The target is the Tetracyclin repressor-like C-terminal domain-containing protein from bacteria.

Target sequence: MAQRQMLWFQEASQNQGMYFKECDVLSLHQPLLKILERGIKEGHFRPLKPFLALTHILSVCLFYFTVHENWKHLTPDIDRLSPEAIEEHIEEAIAFIMAGVKRA

Starting minibinder sequence: MKKVLEKNPSLKFPSKALTILIMKNLADEDGLKVDVNDFKEYFTDEEFELFKELVKDMEEKRKQ

All structures and binding outcomes here are computed from models of the complex, not measured.

Would M1Y+T19V be a step backward for this binder? No, the prediction is more like standing still. An aromatic ring enters the binder's N-terminal loop and helix 2 loses a hydroxyl, but neither design docks convincingly. The starting sequence remains the template, the best design so far, on which each round builds.

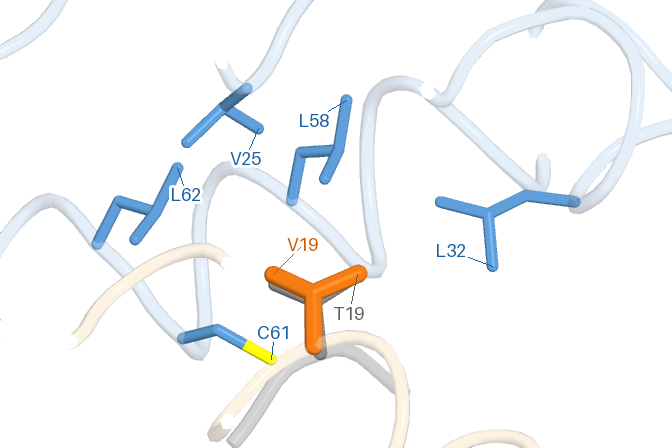
Binder replacement T19V is shown with the old side chain in gray, the new in orange, and target V25, L32, L58, C61 and L62 in blue. Throughout, dashed lines are the polar contacts of just the one model drawn; the text follows the consensus of the predictions, so the two can differ.

Is the L11Q+L26W+Y42F variant predicted to be the better binder here? No, predicted worse. Helix 2 trades two leucines for an amide and a bulky ring, and helix 3 loses a hydroxyl. Without a reliable pose, contacts cannot explain the decline.

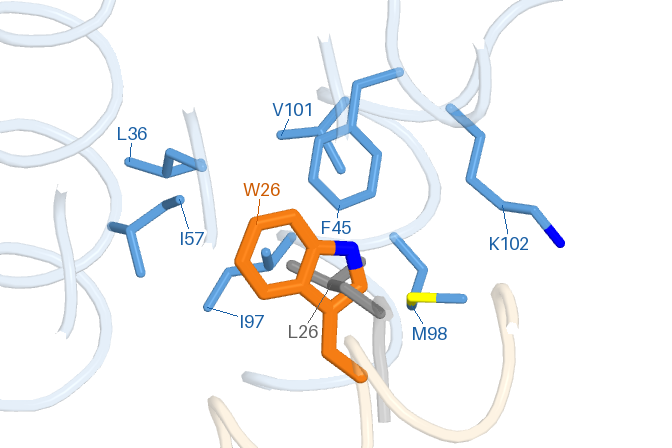
Binder L26W appears with target F45, I97, M98 and V101.

Does L18Y+F39W render the binder less effective at binding the target? No, it is modelled as about equally effective. Larger aromatics in helices 2 and 3 leave its placement uncertain, and neither is kept.

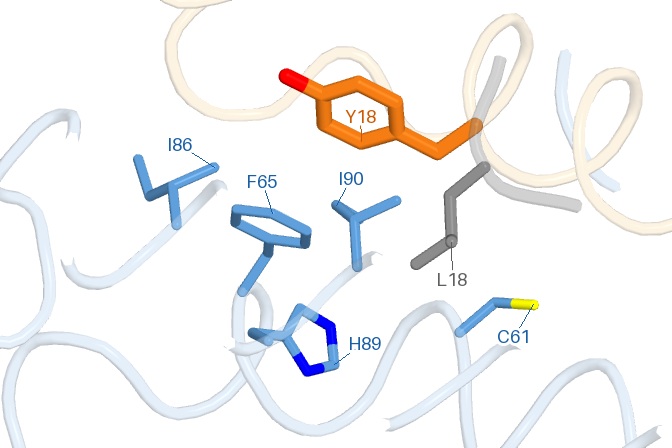
Binder L18Y appears with target C61, F65, H89 and I90.

How does L11A+L26E+Y42W rate: better binder, worse binder, or equivalent? A worse binder, by prediction. Helix 2 gives up hydrophobic surface and gains a charge, while helix 3 takes a larger ring. There is still no trustworthy interface to interpret.

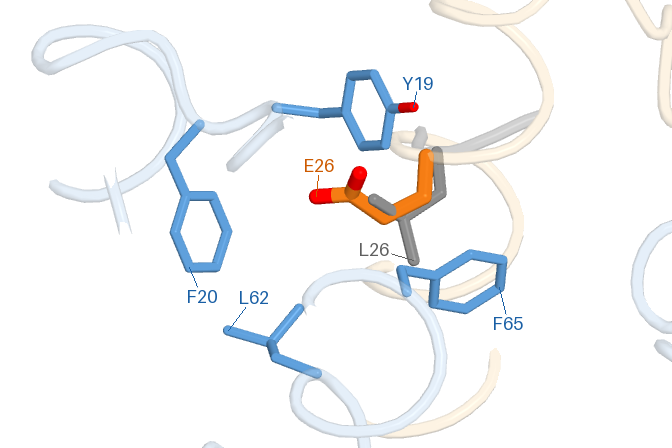
Binder L26E appears with target Y19, F20, L62 and F65, the old binder overlaid on the new pose.

Would S15F+M23V+K33Q be a step backward? Yes, predicted binding worsens. Helix 2 gains a ring and swaps a flexible methionine for a short, branched valine, and the following loop loses a charge. The pose remains unresolved, as does the cause.

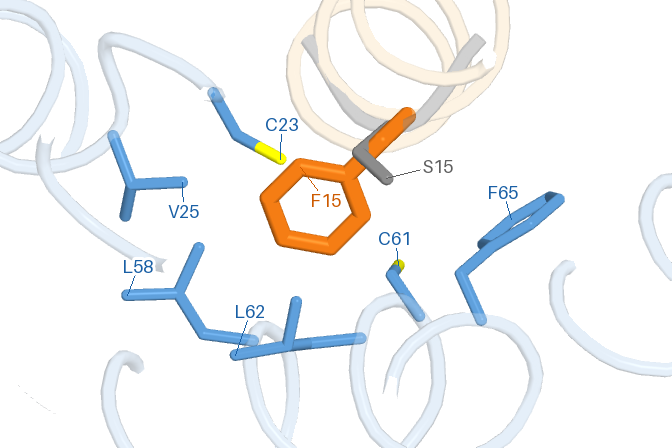
Binder S15F appears with target V25, C61, L62 and F65.

Is L11Q+A27Y+Y42H expected to give the better binder? No, a worse one, again without dependable contacts. Like two earlier setbacks, it replaces both L11 in binder helix 2 and Y42 in helix 3, though the added bulk at position 27 could also matter.

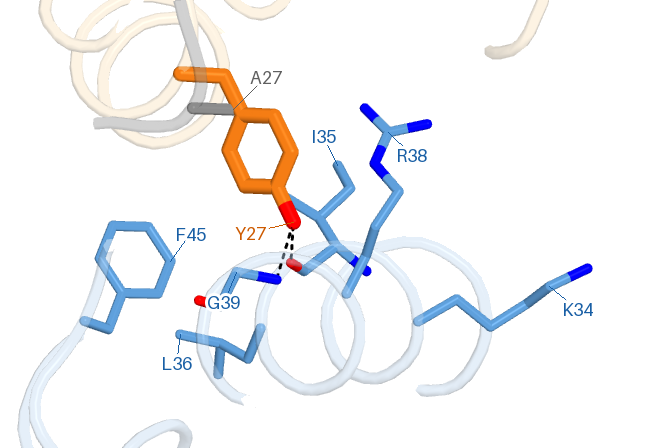
Binder A27Y appears with target I35, R38, G39 and F45.

Does L26V+D30L make the binder less effective? No, it is predicted to be far more effective, and a well-defined pose emerges. On binder helix 2, V26 rests against target I94, I97 and M98. Binder L30 meets target F45, M98 and K102, and its backbone hydrogen-bonds to target H44. Leucine plausibly suits this largely nonpolar patch better than aspartate, whose charge is costly to bury, but neither replacement is tested alone. Both enter the template.

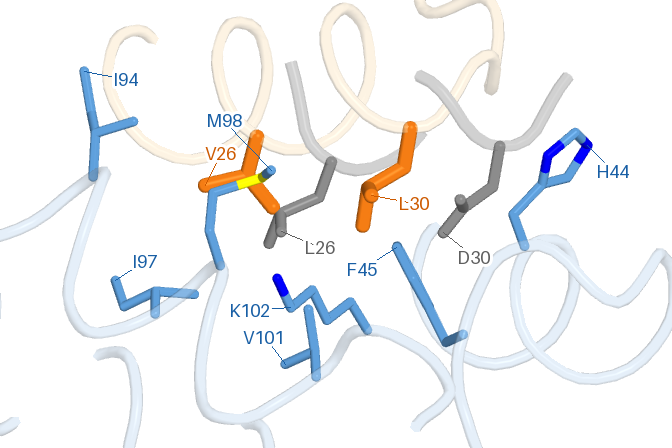
Binder L26V+D30L appears with target H44, F45, I94, I97, M98 and K102.

Is K12Q+Y42F better, worse, or equivalent? Equivalent in predicted binding, so the template stands. In binder helix 2, Q12 reaches target D24, whereas K12 has no stable partner. In helix 3, F42 covers target S27, L28 and P31 just as tyrosine does, suggesting that the ring matters more than its hydroxyl.

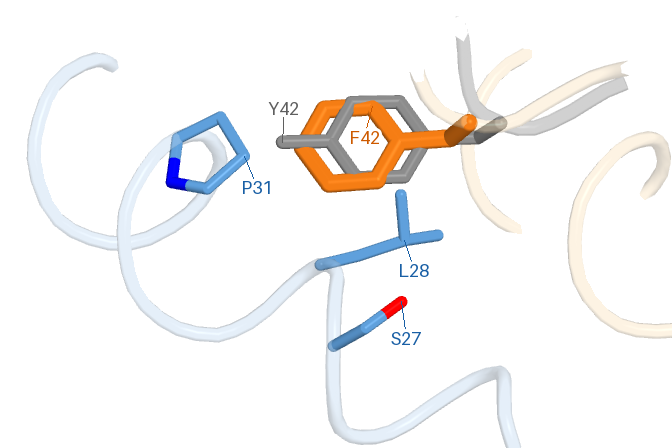
Binder Y42F appears with target S27, L28 and P31.

Would K16A+E29L set the binder back? No, computed binding hardly moves, and neither helix 2 replacement is kept. Binder A16 retains lysine's contact with target L28 but loses D24, while position 29 touches target M98 either way. Binder L18 also parts from target C61. The added leucine finds no new partner, which may be why nothing is gained.

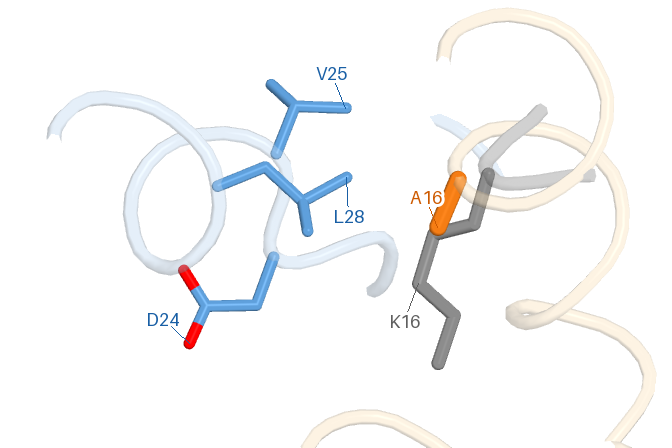
Binder K16A appears with target D24, V25 and L28.

Is the K12M+N25Y variant predicted to bind better? No, worse. In binder helix 2, the previously unengaged position 12 only grazes target E22, C23 and D24, and Y25 leans on target I94 as asparagine does. Binder M23 gains target L36. Methionine may be a poor match for that acidic stretch, but the contacts do not clearly explain the loss.

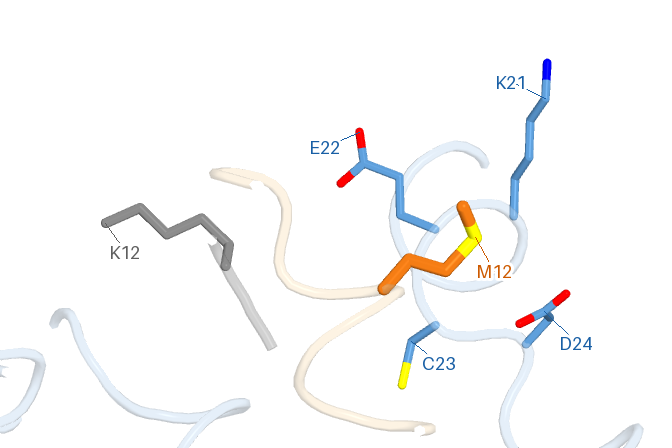
Binder K12M appears with target K21, E22, C23 and D24, the old binder overlaid on the new pose.

Does F13W+L18Q+K61E render the binder less effective? Yes, less effective in the model, and the pose moves. In binder helix 2, W13 loses phenylalanine's contact with target I90. Binder Q18 hydrogen-bonds to target H89 and the C61 backbone, but puts a polar group against F65 and I90, where the template has leucine. In helix 4, the salt bridge from binder K61 to target E87 gives way to a glutamate near target E87 and E91. Charge repulsion and poorer hydrophobic packing could both contribute.

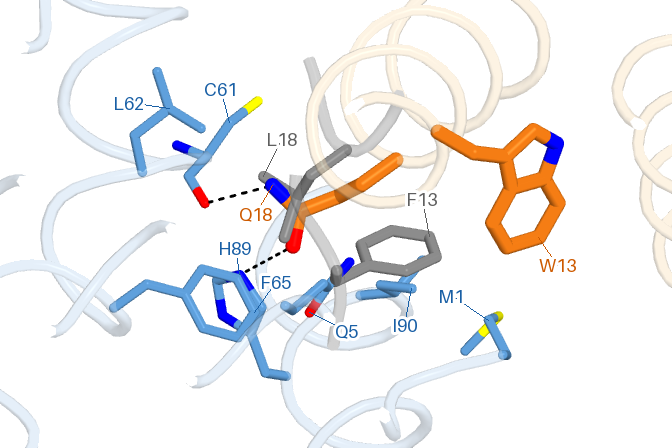
Binder F13W+L18Q appears with target C61, F65, H89 and I90.

Where does K12G+L32T+E47Q fall: better, worse, or equivalent? A better binder, as predicted, and the new template. Binder loop residue L32 lies against target R38, G39, H44 and F45. Threonine keeps the first two contacts and hydrogen-bonds to target E42 and H44, so a small polar residue seems to suit this site. Binder G12 only brushes target D24, and position 47 in helix 4 stays unengaged. Elsewhere, binder M23 gains target I35 and F45, and binder R62 forms a salt bridge with target E91. The credit belongs to the set.

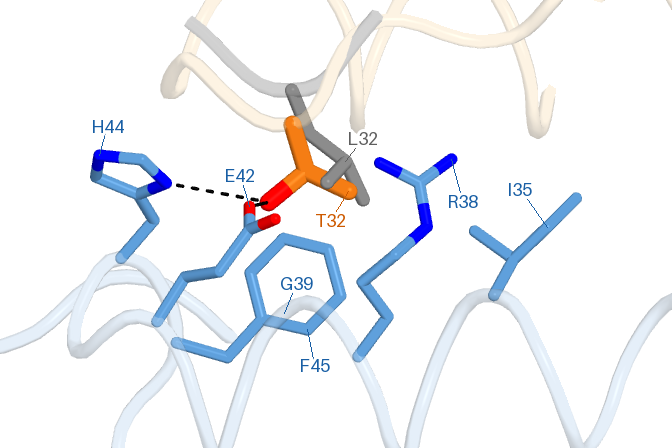
Binder L32T appears with target R38, G39, E42, H44 and F45.

Would L11V+A27G+F39W be a step backward? Yes, modelled binding weakens and the binder repositions. In helix 2, position 11 trades a faint contact with target M18 for one with D24, and G27 loses alanine's light touch on target I35 and F45. In helix 3, W39 adds target L28 to P31, L32 and I35. Among other rearrangements, binder I22 loses target I90 and binder M23 loses target I35. Glycine may loosen the helix, or the larger ring may displace it.

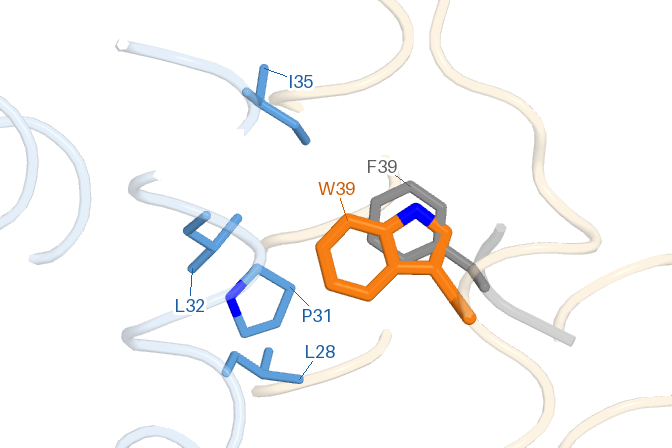
Binder F39W appears with target L28, P31, L32 and I35.

Is S15W+T19M+T32W predicted to be the better binder? No, far worse. In binder helix 2, W15 adds target A12, S13 and V25 to serine's partner L62, while position 19 leaves target V25 for L32, L58 and C61. In the loop, W32 keeps a hydrogen bond to target E42 but loses the one to H44. The pose changes, and despite some gains, binder I22, M23 and V26 lose target I90, F45 and I94, respectively. The combined bulk may lever helix 2 out of its seat.

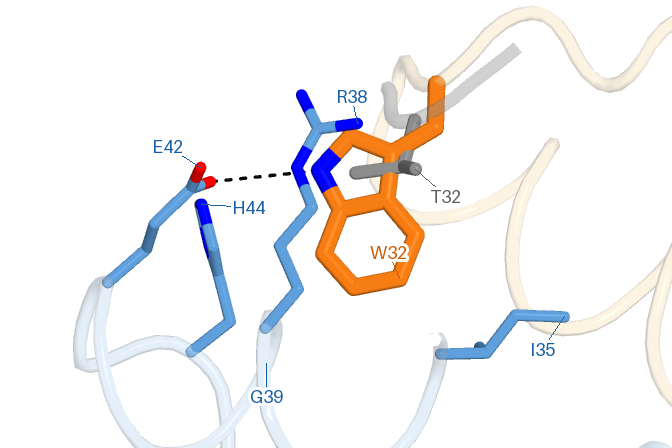
Binder T32W appears with target I35, R38, E42 and H44, the old binder overlaid on the new pose.

Does S10L+K33W leave the binder less effective? No, it is predicted to be about as effective, despite an altered pose, and neither loop replacement is kept. Binder L10 skims target Y19 and D24, where serine has no lasting contact. Binder position 33 hydrogen-bonds to target R38 through its backbone in both designs, which may explain its tolerance here.

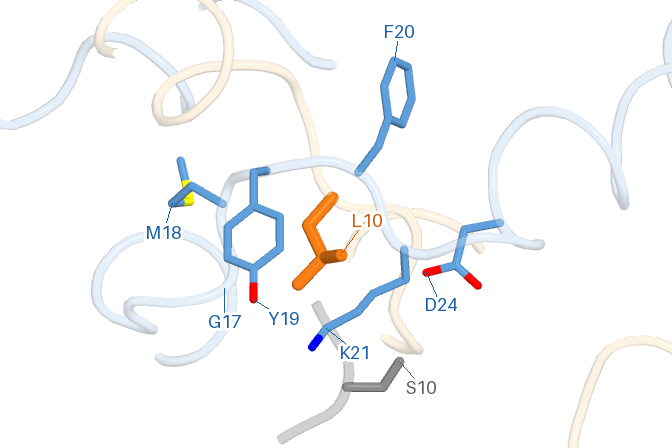
Binder S10L appears with target M18, Y19 and D24, the old binder overlaid on the new pose.

Is P14I+L18V a better binder, a worse one, or equivalent? Better, by prediction, and both helix 2 replacements are kept. Binder P14 scarcely reaches target W8, whereas I14 settles against target F65. The smaller V18 keeps target F65 and I90 but releases C61. As the pose adjusts, binder M1 gains target P83 and I86, and binder K2 also meets P83, while binder K16 and T19 lose packing with target D24 and V25, respectively. Removing proline and trimming leucine may together let the helix sit more favorably.

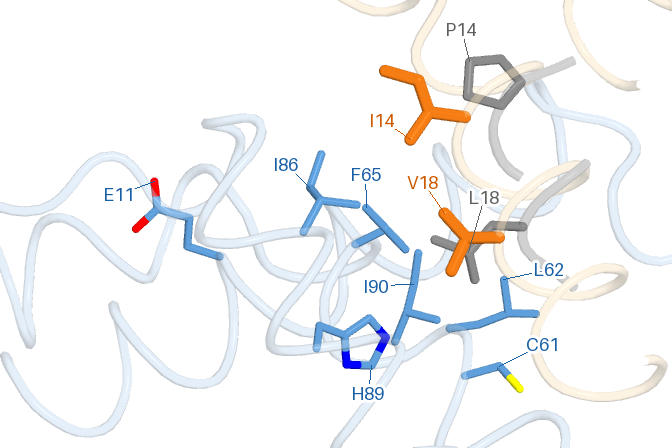
Binder P14I+L18V appears with target C61, F65, I86 and I90.

The best design of the series carries K12G+P14I+L18V+L26V+D30L+L32T+E47Q. It has a confidently modelled interface and is predicted to bind far better than the start.

Its sequence: MKKVLEKNPSLGFISKAVTILIMKNVADELGTKVDVNDFKEYFTDEQFELFKELVKDMEEKRKQ

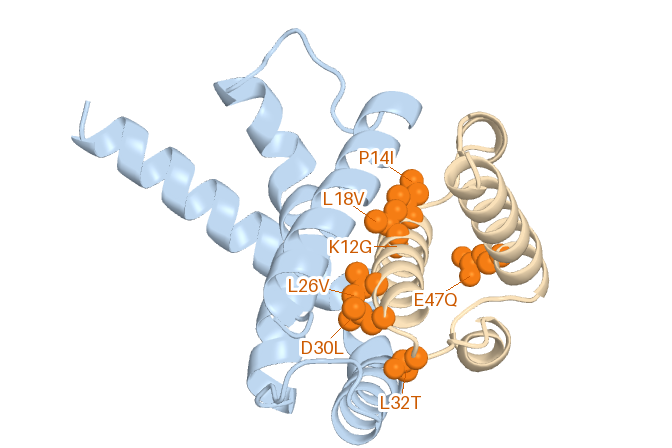
The whole final complex shows the target in pale blue and the binder in pale orange, with side chains that differ from the start as orange spheres.

Against this target, the predictions favor a binder whose helix 2 presents a hydrophobic face of moderately sized side chains. Binder I14, V18 and I22 together cover target C61, F65, I90 and I94, and binder M23 reaches target L32, I35 and F45. Binder V26 and L30, the pair behind the largest predicted gain, occupy the patch around target F45 and M98.

Around that face, the models favor a small hydrogen-bonding residue at binder position 32, near target E42, and retain aromatics at binder 39 and 42, beside target P31. Positive charges at binder 16, 61 and 62 pair with target D24, E87 and E91, although an earlier variant tolerates alanine at 16.

The predictions argue against large aromatics at binder 15 and 32, a polar residue at 18, glycine at 27, an acid at 61, and replacing L11. Each warning comes from combined replacements and is therefore tentative. Overall, they favor keeping helix 2 well seated over adding bulk to reach more of the target.